# Mutating an antibody Fv against Blumeria CSEP0027

The target is the Blumeria putative effector protein CSEP0027.

Target sequence (residues cited without a prefix): MKLFTVASTIAAFSLLNQVDANAEYRCPGNTFTAHYIHTVAAYAWRIELYTHGEYPHVAQLAPQSSEHGPARQFPLLLASQIWQGGSYHHVVISNQARTVLEVYEWRNNTWEFCRGTNI

Starting Fv (heavy chain H:, light chain L:, each numbered sequentially): VH: QVQLVQSGAEVKKPGASVKVSCKASGYTFTYYIMNWMRQAPGQGLEWMGWIYPYDDKTTYADKFQGRVTFTLDTSISTAYMELSRLRSDDTAVYYCARLIDSPIQTGDDYWGQGTLVTVSS VL: DVVMTQSPLSLPVTLGQPASISCRSSQSLLHPPGHSLLHWYLQKPGQSPQLLIYLTSNRASGVPDRFSGSGSGTDFTLKISRVEAEDVGVYYCMQDLPRRYTFGQGTKLEIK

All structures and effects described here are computed predictions, and none has been checked by experiment.

## Variant 1

H:Y32N/H:S102N/L:P98E is predicted to be severely damaging relative to the starting design, which remains the running best. Originally, H:Y32 rests against target Q60, L:P98 lies against Y50 and E54, and H:S102 only grazes the target. The variant cannot be placed reliably, so its contacts are unknown. Lost aromatic packing and a new negative charge near E54 are both plausible causes.

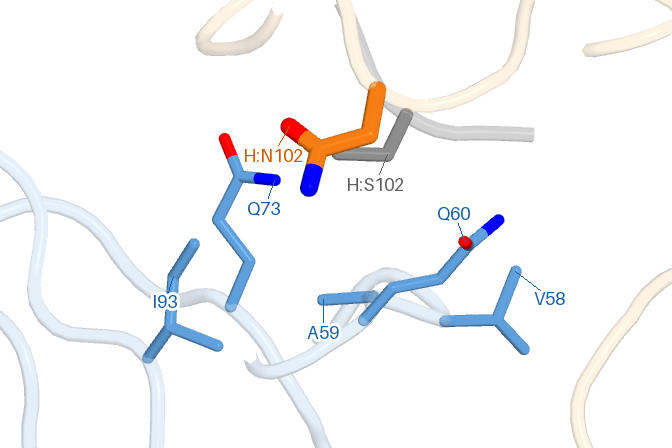
H:S102N near target V58, A59, Q60 and Q73, with the old side chain in gray, the new one in orange and target residues in blue. Only one of the repeated predictions is pictured each time, with dashes for its possible hydrogen bonds; a bond that most other predictions lack is treated as absent in the text.

## Variant 2

H:I33F/H:Y54S is predicted to destabilize the complex strongly and is dropped. In the running best, H:I33 touches target V58, while H:Y54 packs against W45, P70 and Q96 and hydrogen-bonds to Q96. No dependable binding geometry emerges for the variant. Serine is probably too short to replace the tyrosine, and phenylalanine may crowd V58.

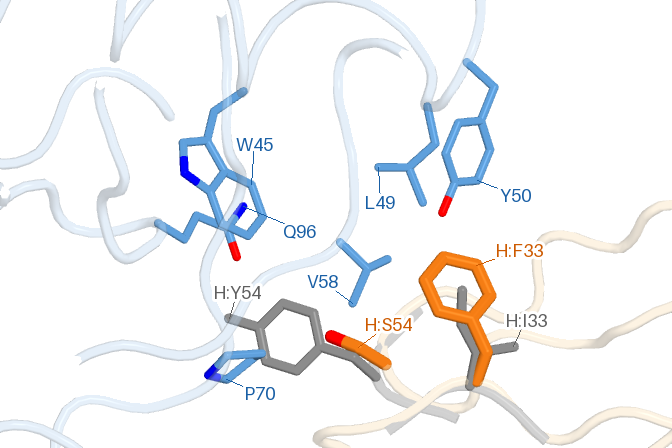
H:Y54S and H:I33F laid onto the earlier design's pose, with target W45, V58, P70 and Q96.

## Variant 3

For H:Y52P/L:P33L/L:R99L, the prediction is severe damage, and the starting design stays. The mutations replace H:Y52 on target L49 and V58, L:P33 on the aromatic cluster of Y88, W106 and W111, and L:R99, which packs against Y50 and hydrogen-bonds to its backbone. With several contact sites altered and the new pose uncertain, no single mutation can be blamed.

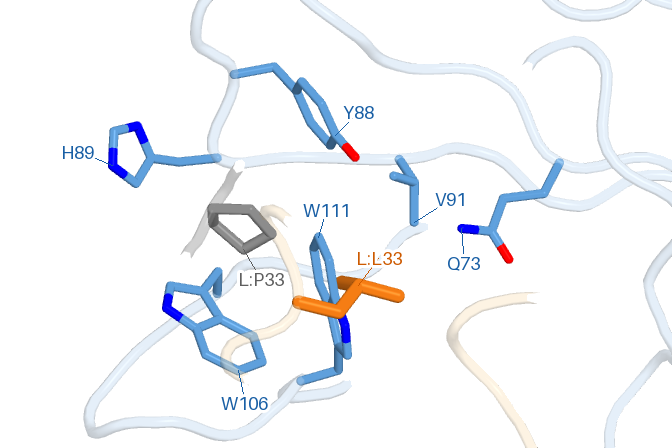
L:P33L laid onto the earlier design's pose, with target Y88, H89, W106 and W111.

## Variant 4

H:Y52L/L:P98Y is predicted to be highly damaging and is not kept. The model settles on no clear arrangement, leaving only the old contacts as a guide. Leucine may cover target L49 and V58 less well than the flat ring of H:Y52, and tyrosine may be too bulky where L:P98 meets Y50 and E54.

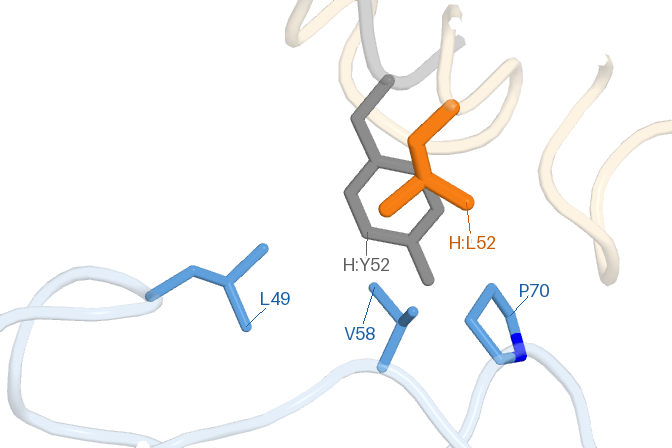
H:Y52L beside target L49, V58 and P70.

## Variant 5

H:D101E/H:Q105G/L:L97R is predicted to be tolerated, with essentially no change, so the running best stands. Position H:101 loses its backbone hydrogen bond to target H57, and glycine at H:105 gives up both packing and a hydrogen bond with Q60. L:97 makes no lasting contact either way. Elsewhere, H:P103 gains Q73 while H:Y54 and L:P32 lose some packing. The H:Q105 contacts appear dispensable in this combination.

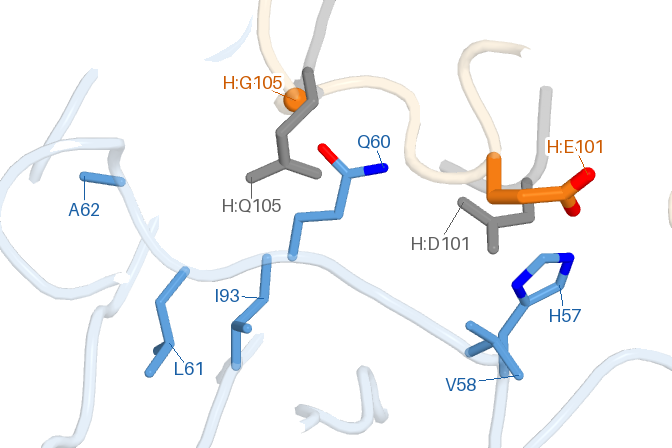
H:D101E and H:Q105G with target H57, V58, Q60 and L61.

## Variant 6

H:I33L/L:H31A/L:P32S is predicted to stabilize the complex and becomes the running best. In CDR-L1, L:S32 keeps proline's packing and backbone hydrogen bond with target Y88, loses S87, and adds a hydrogen bond to the Y88 backbone. H:L33 still covers V58, whereas L:A31 gives up the histidine's hydrogen bond to E54. H:Y31 also gains backbone partners in target S65 and S66. The new hydrogen bonds may outweigh the losses, although no mutation is tested alone.

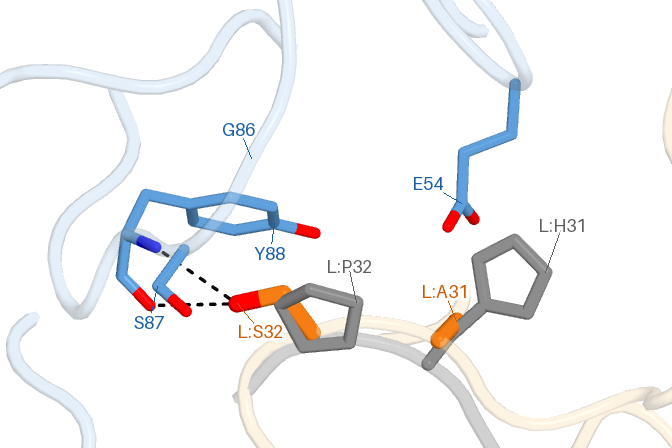
L:P32S and L:H31A with target E54, G86, S87 and Y88.

## Variant 7

H:D101E/H:I104V/L:S32G is predicted to be tolerated but neutral, leaving variant 6 in place. H:E101 retains the backbone hydrogen bond to target H57 but loses the bond that aspartate now makes to Q60. H:V104 stays on Y104 and W111 and exchanges Q73 for I93. L:G32 only brushes Y88. The lost hydrogen bonds carry no evident net cost, which cautions against crediting serine alone for the previous gain.

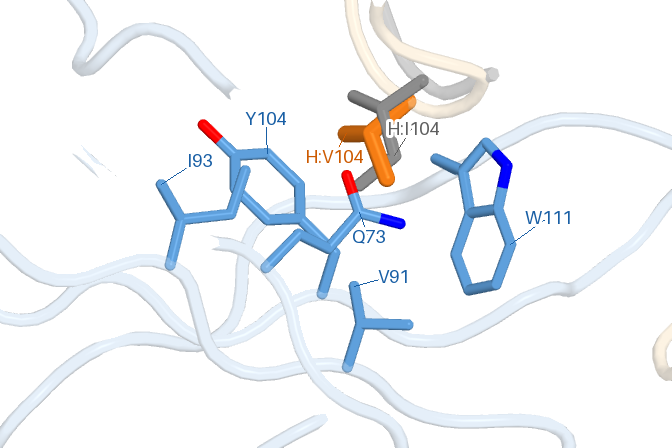
H:I104V among target Q73, I93, Y104 and W111.

## Variant 8

Strong destabilization is predicted for H:Y32Q/H:Y54N/H:I104N, which is discarded. In the running best, H:Y32 meets target Q60, H:Y54 engages W45, P70 and Q96, and H:I104 lies against Q73, Y104 and W111. The variant has no trustworthy pose. Polar amides are probably poor substitutes for rings and hydrocarbon at these packing sites.

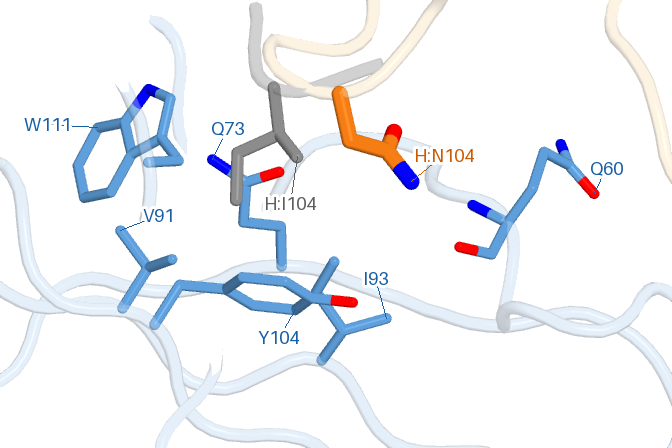
H:I104N laid onto the earlier design's pose, with target Q73, I93, Y104 and W111.

## Variant 9

H:Y54R/H:D101Q/H:S102D is predicted to be very damaging, so variant 6 remains the running best. Each replaced residue forms hydrogen bonds: H:Y54 to target Q96, H:D101 to H57 and Q60, and H:S102 to Q73. The new contacts cannot be assigned. Removing the H:Y54 ring is a suspect shared with variants 2 and 8, though the rearranged charges may also matter.

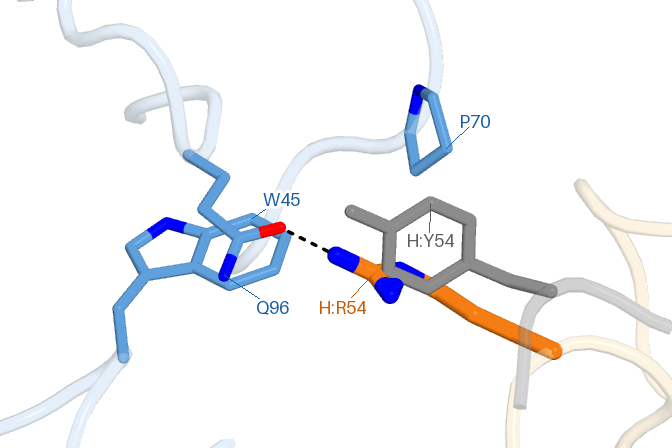
H:Y54R beside target W45, P70 and Q96.

## Variant 10

H:K57H/H:D101I/H:I104L is predicted to destabilize the complex and is set aside. Histidine at H:57, shorter and mostly uncharged, loses lysine's salt bridge to target E48. H:I101 keeps the backbone bond to target H57 but trades the Q60 hydrogen bond for packing on V58. H:L104 sits against I93, Y104 and W111, much as valine does in variant 7, and H:Y31 loosens from S65 and S66. The lost polar contacts plausibly outweigh the added packing.

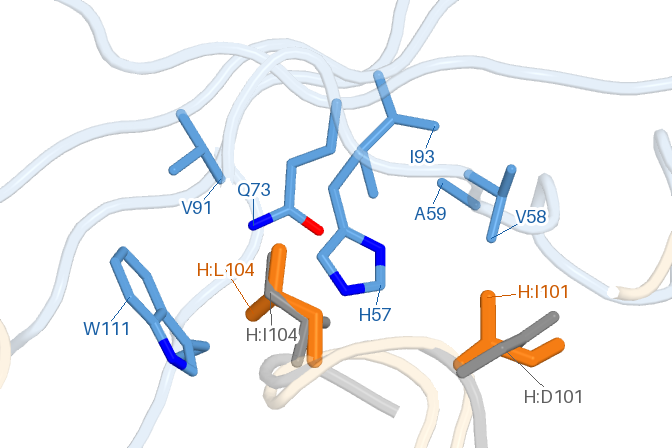
H:I104L and H:D101I with target H57, V58, I93 and W111.

## Variant 11

H:D55E/H:I104V/L:L97R is predicted to be advantageous and is carried forward as the running best. H:D55 has no persistent partner, but glutamate, one methylene longer, forms a salt bridge with target R72. H:V104 again exchanges Q73 for I93, and L:R97 has no steady hold on the target. H:Y31 loses some contact with S65 and S66, and H:L33 leaves V58. Because the other two mutations also occur in neutral variants, the salt bridge is the likeliest explanation, though it is not isolated.

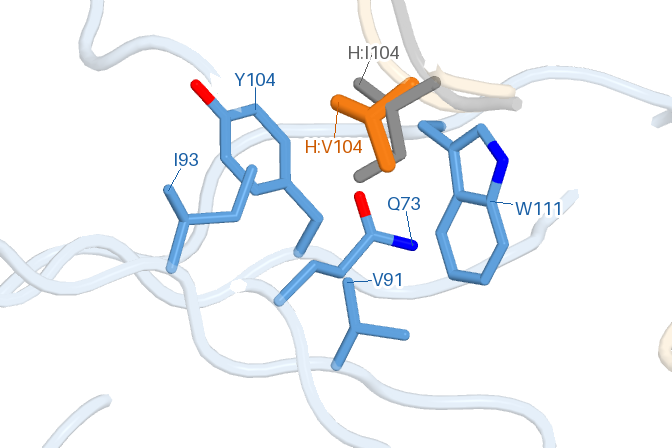
H:I104V with target Q73, V91, I93, Y104 and W111.

## Variant 12

H:Y52F/H:V104A/L:P33L is predicted to destabilize the complex greatly and is rejected. No reliable pose is available. Phenylalanine removes a hydroxyl near target L49 and V58, alanine offers less surface to I93, Y104 and W111, and leucine replaces the proline nestled against Y88, H89, W106 and W111. As in variant 3, H:52 and L:33 change together, so their effects cannot be separated.

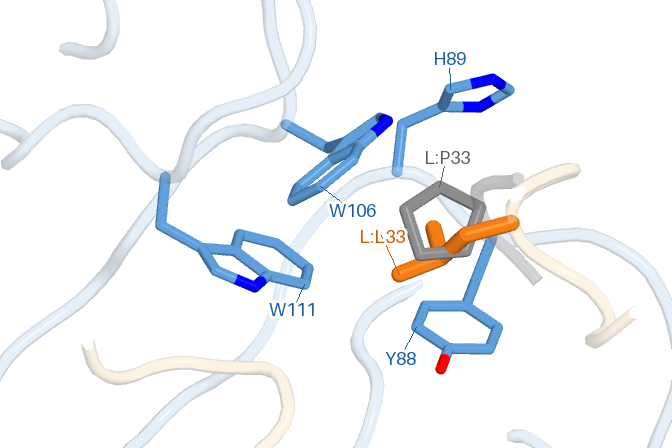
L:P33L against target Y88, H89, W106 and W111.

## Variant 13

H:Y31H/H:Y32T/H:Y54G is predicted to be damaging, and variant 11 stays. Histidine at H:31 preserves the contacts with target S66, G69 and P70 but loses the backbone hydrogen bond to Q60, while H:T32 still reaches Q60. H:G54 gives up W45 and Q96 and scarcely meets P70. New packing by H:E55 on W45 and H:L33 on V58 apparently fails to compensate. The missing H:Y54 ring is the largest visible loss and a likely contributor.

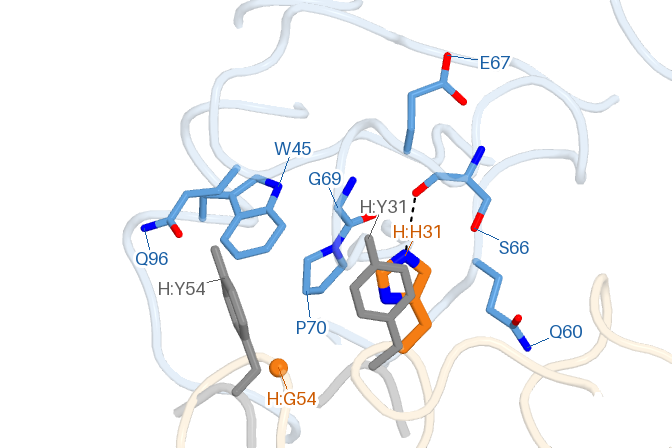
H:Y31H and H:Y54G with target W45, Q60, S66, G69, P70 and Q96.

## Variant 14

With H:V104Y/L:S32R/L:L37K, the complex is predicted to be destabilized, and the running best is unchanged. Tyrosine at H:104 leaves target I93 and W111 for the stretch from Q60 to P63, while still touching target Y104. L:R32 adds a hydrogen bond to S87, and L:K37 gains a salt bridge to E54. However, H:K57 loses its bridge to E48, H:D101 its bond to target H57, and H:Y54 its packing on Q96. The larger side chains may gain their contacts by shifting the rest of the interface.

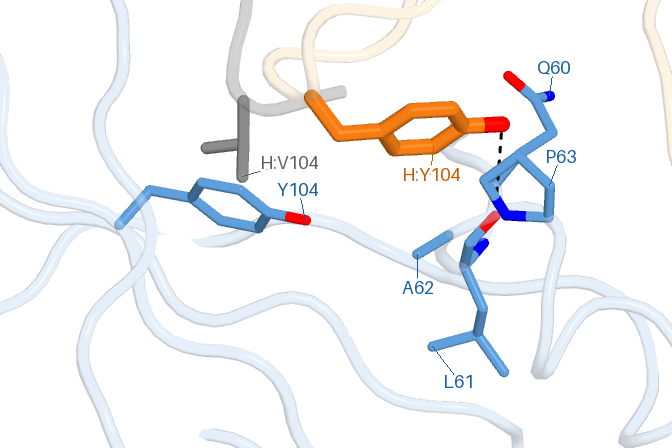
H:V104Y with the old binder laid onto the new pose, beside target Q60, L61, A62, P63 and Y104.

## Variant 15

H:L99E/L:H35M is predicted to stabilize the complex and takes over as the running best. Where L:H35 only skims target W106, the flexible, nonpolar methionine packs against both W106 and W111. H:99 goes from no steady contact to a marginal one with Q60. Elsewhere, H:I100 gains Q60, H:L33 gains V58 and H:E55 gains L49, while H:Y54 loses W45, H:D101 its bond to H57, and H:V104 loses I93. Covering the tryptophans is the most direct explanation, but H:E99 may help by reshaping CDR-H3.

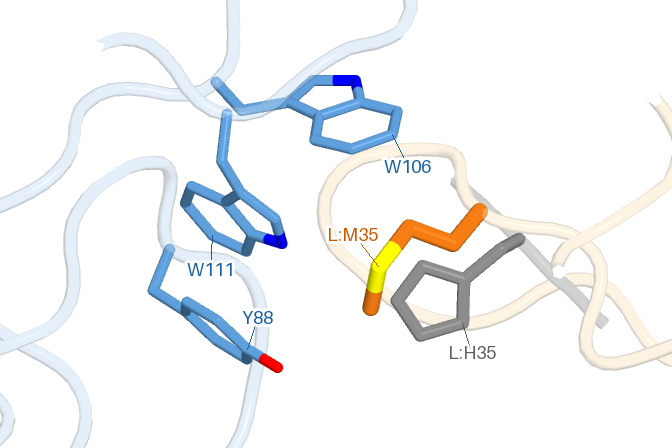
L:H35M beside target Y88, W106 and W111.

## Variant 16

H:E99L/H:I100Q/L:P33V is predicted to be damaging and is not adopted. L:V33 keeps only target H89, losing proline's contacts with Y88, W106 and W111. Neither H:L99 nor H:Q100 touches the target consistently, and the H:D101 backbone switches from Q60 to H57. H:P103 trades I93 for Q73 and a backbone hydrogen bond to W111. A looser fit at the aromatic cluster, at Q60, or at both could account for the result.

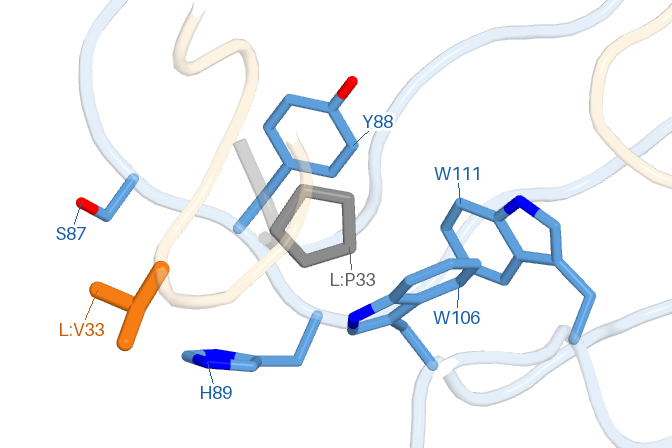
L:P33V with target Y88, H89, W106 and W111.

## The overall best design

Variant 15 is the overall best, with a confidently modelled interface and a large predicted advantage over the start. It carries H:I33L/H:D55E/H:L99E/H:I104V/L:H31A/L:P32S/L:H35M/L:L97R.

Final sequence: VH: QVQLVQSGAEVKKPGASVKVSCKASGYTFTYYLMNWMRQAPGQGLEWMGWIYPYEDKTTYADKFQGRVTFTLDTSISTAYMELSRLRSDDTAVYYCAREIDSPVQTGDDYWGQGTLVTVSS VL: DVVMTQSPLSLPVTLGQPASISCRSSQSLLASPGMSLLHWYLQKPGQSPQLLIYLTSNRASGVPDRFSGSGSGTDFTLKISRVEAEDVGVYYCMQDRPRRYTFGQGTKLEIK

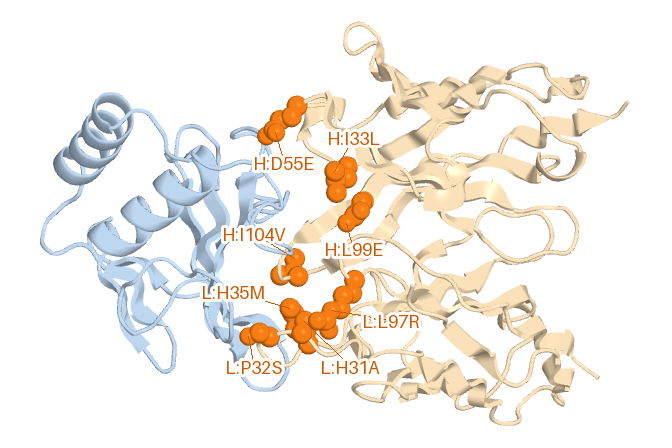
The whole final complex, with the target in pale blue, the binder in pale orange and side chains that differ from the start as orange spheres.

## What this target wants from a binder

Since every variant combines mutations, preferences at single positions are inferences. The predictions favor nonpolar cover for the target's aromatic cluster: proline at L:33 against Y88, H89, W106 and W111, methionine at L:35 on the tryptophans, and H:P103 on I93, Y104 and W111. Serine at L:32 adds hydrogen bonds to Y88, though glycine appears tolerated. Valine or isoleucine suits H:104, even though its neighbor does the packing in the final model.

Across the rest of the site, they favor aromatic rings: H:Y31 on G69 and P70, H:W50 on Y50, H:Y52 on L49 and V58, and H:Y54 on P70 and Q96. Glutamate at H:55 supplies an acid long enough to reach R72. Target Q60 is a hub, held by the backbones of H:Y31 and H:D101 and flanked by H:Y32, H:I100 and H:S102.

The predictions disfavor every tested combination that replaces H:Y32, H:Y52, H:Y54, H:S102, L:P33 or L:P98, or that puts a tiny, polar or aromatic side chain at H:104. They also argue against adding bulk that wins new contacts at the expense of established ones.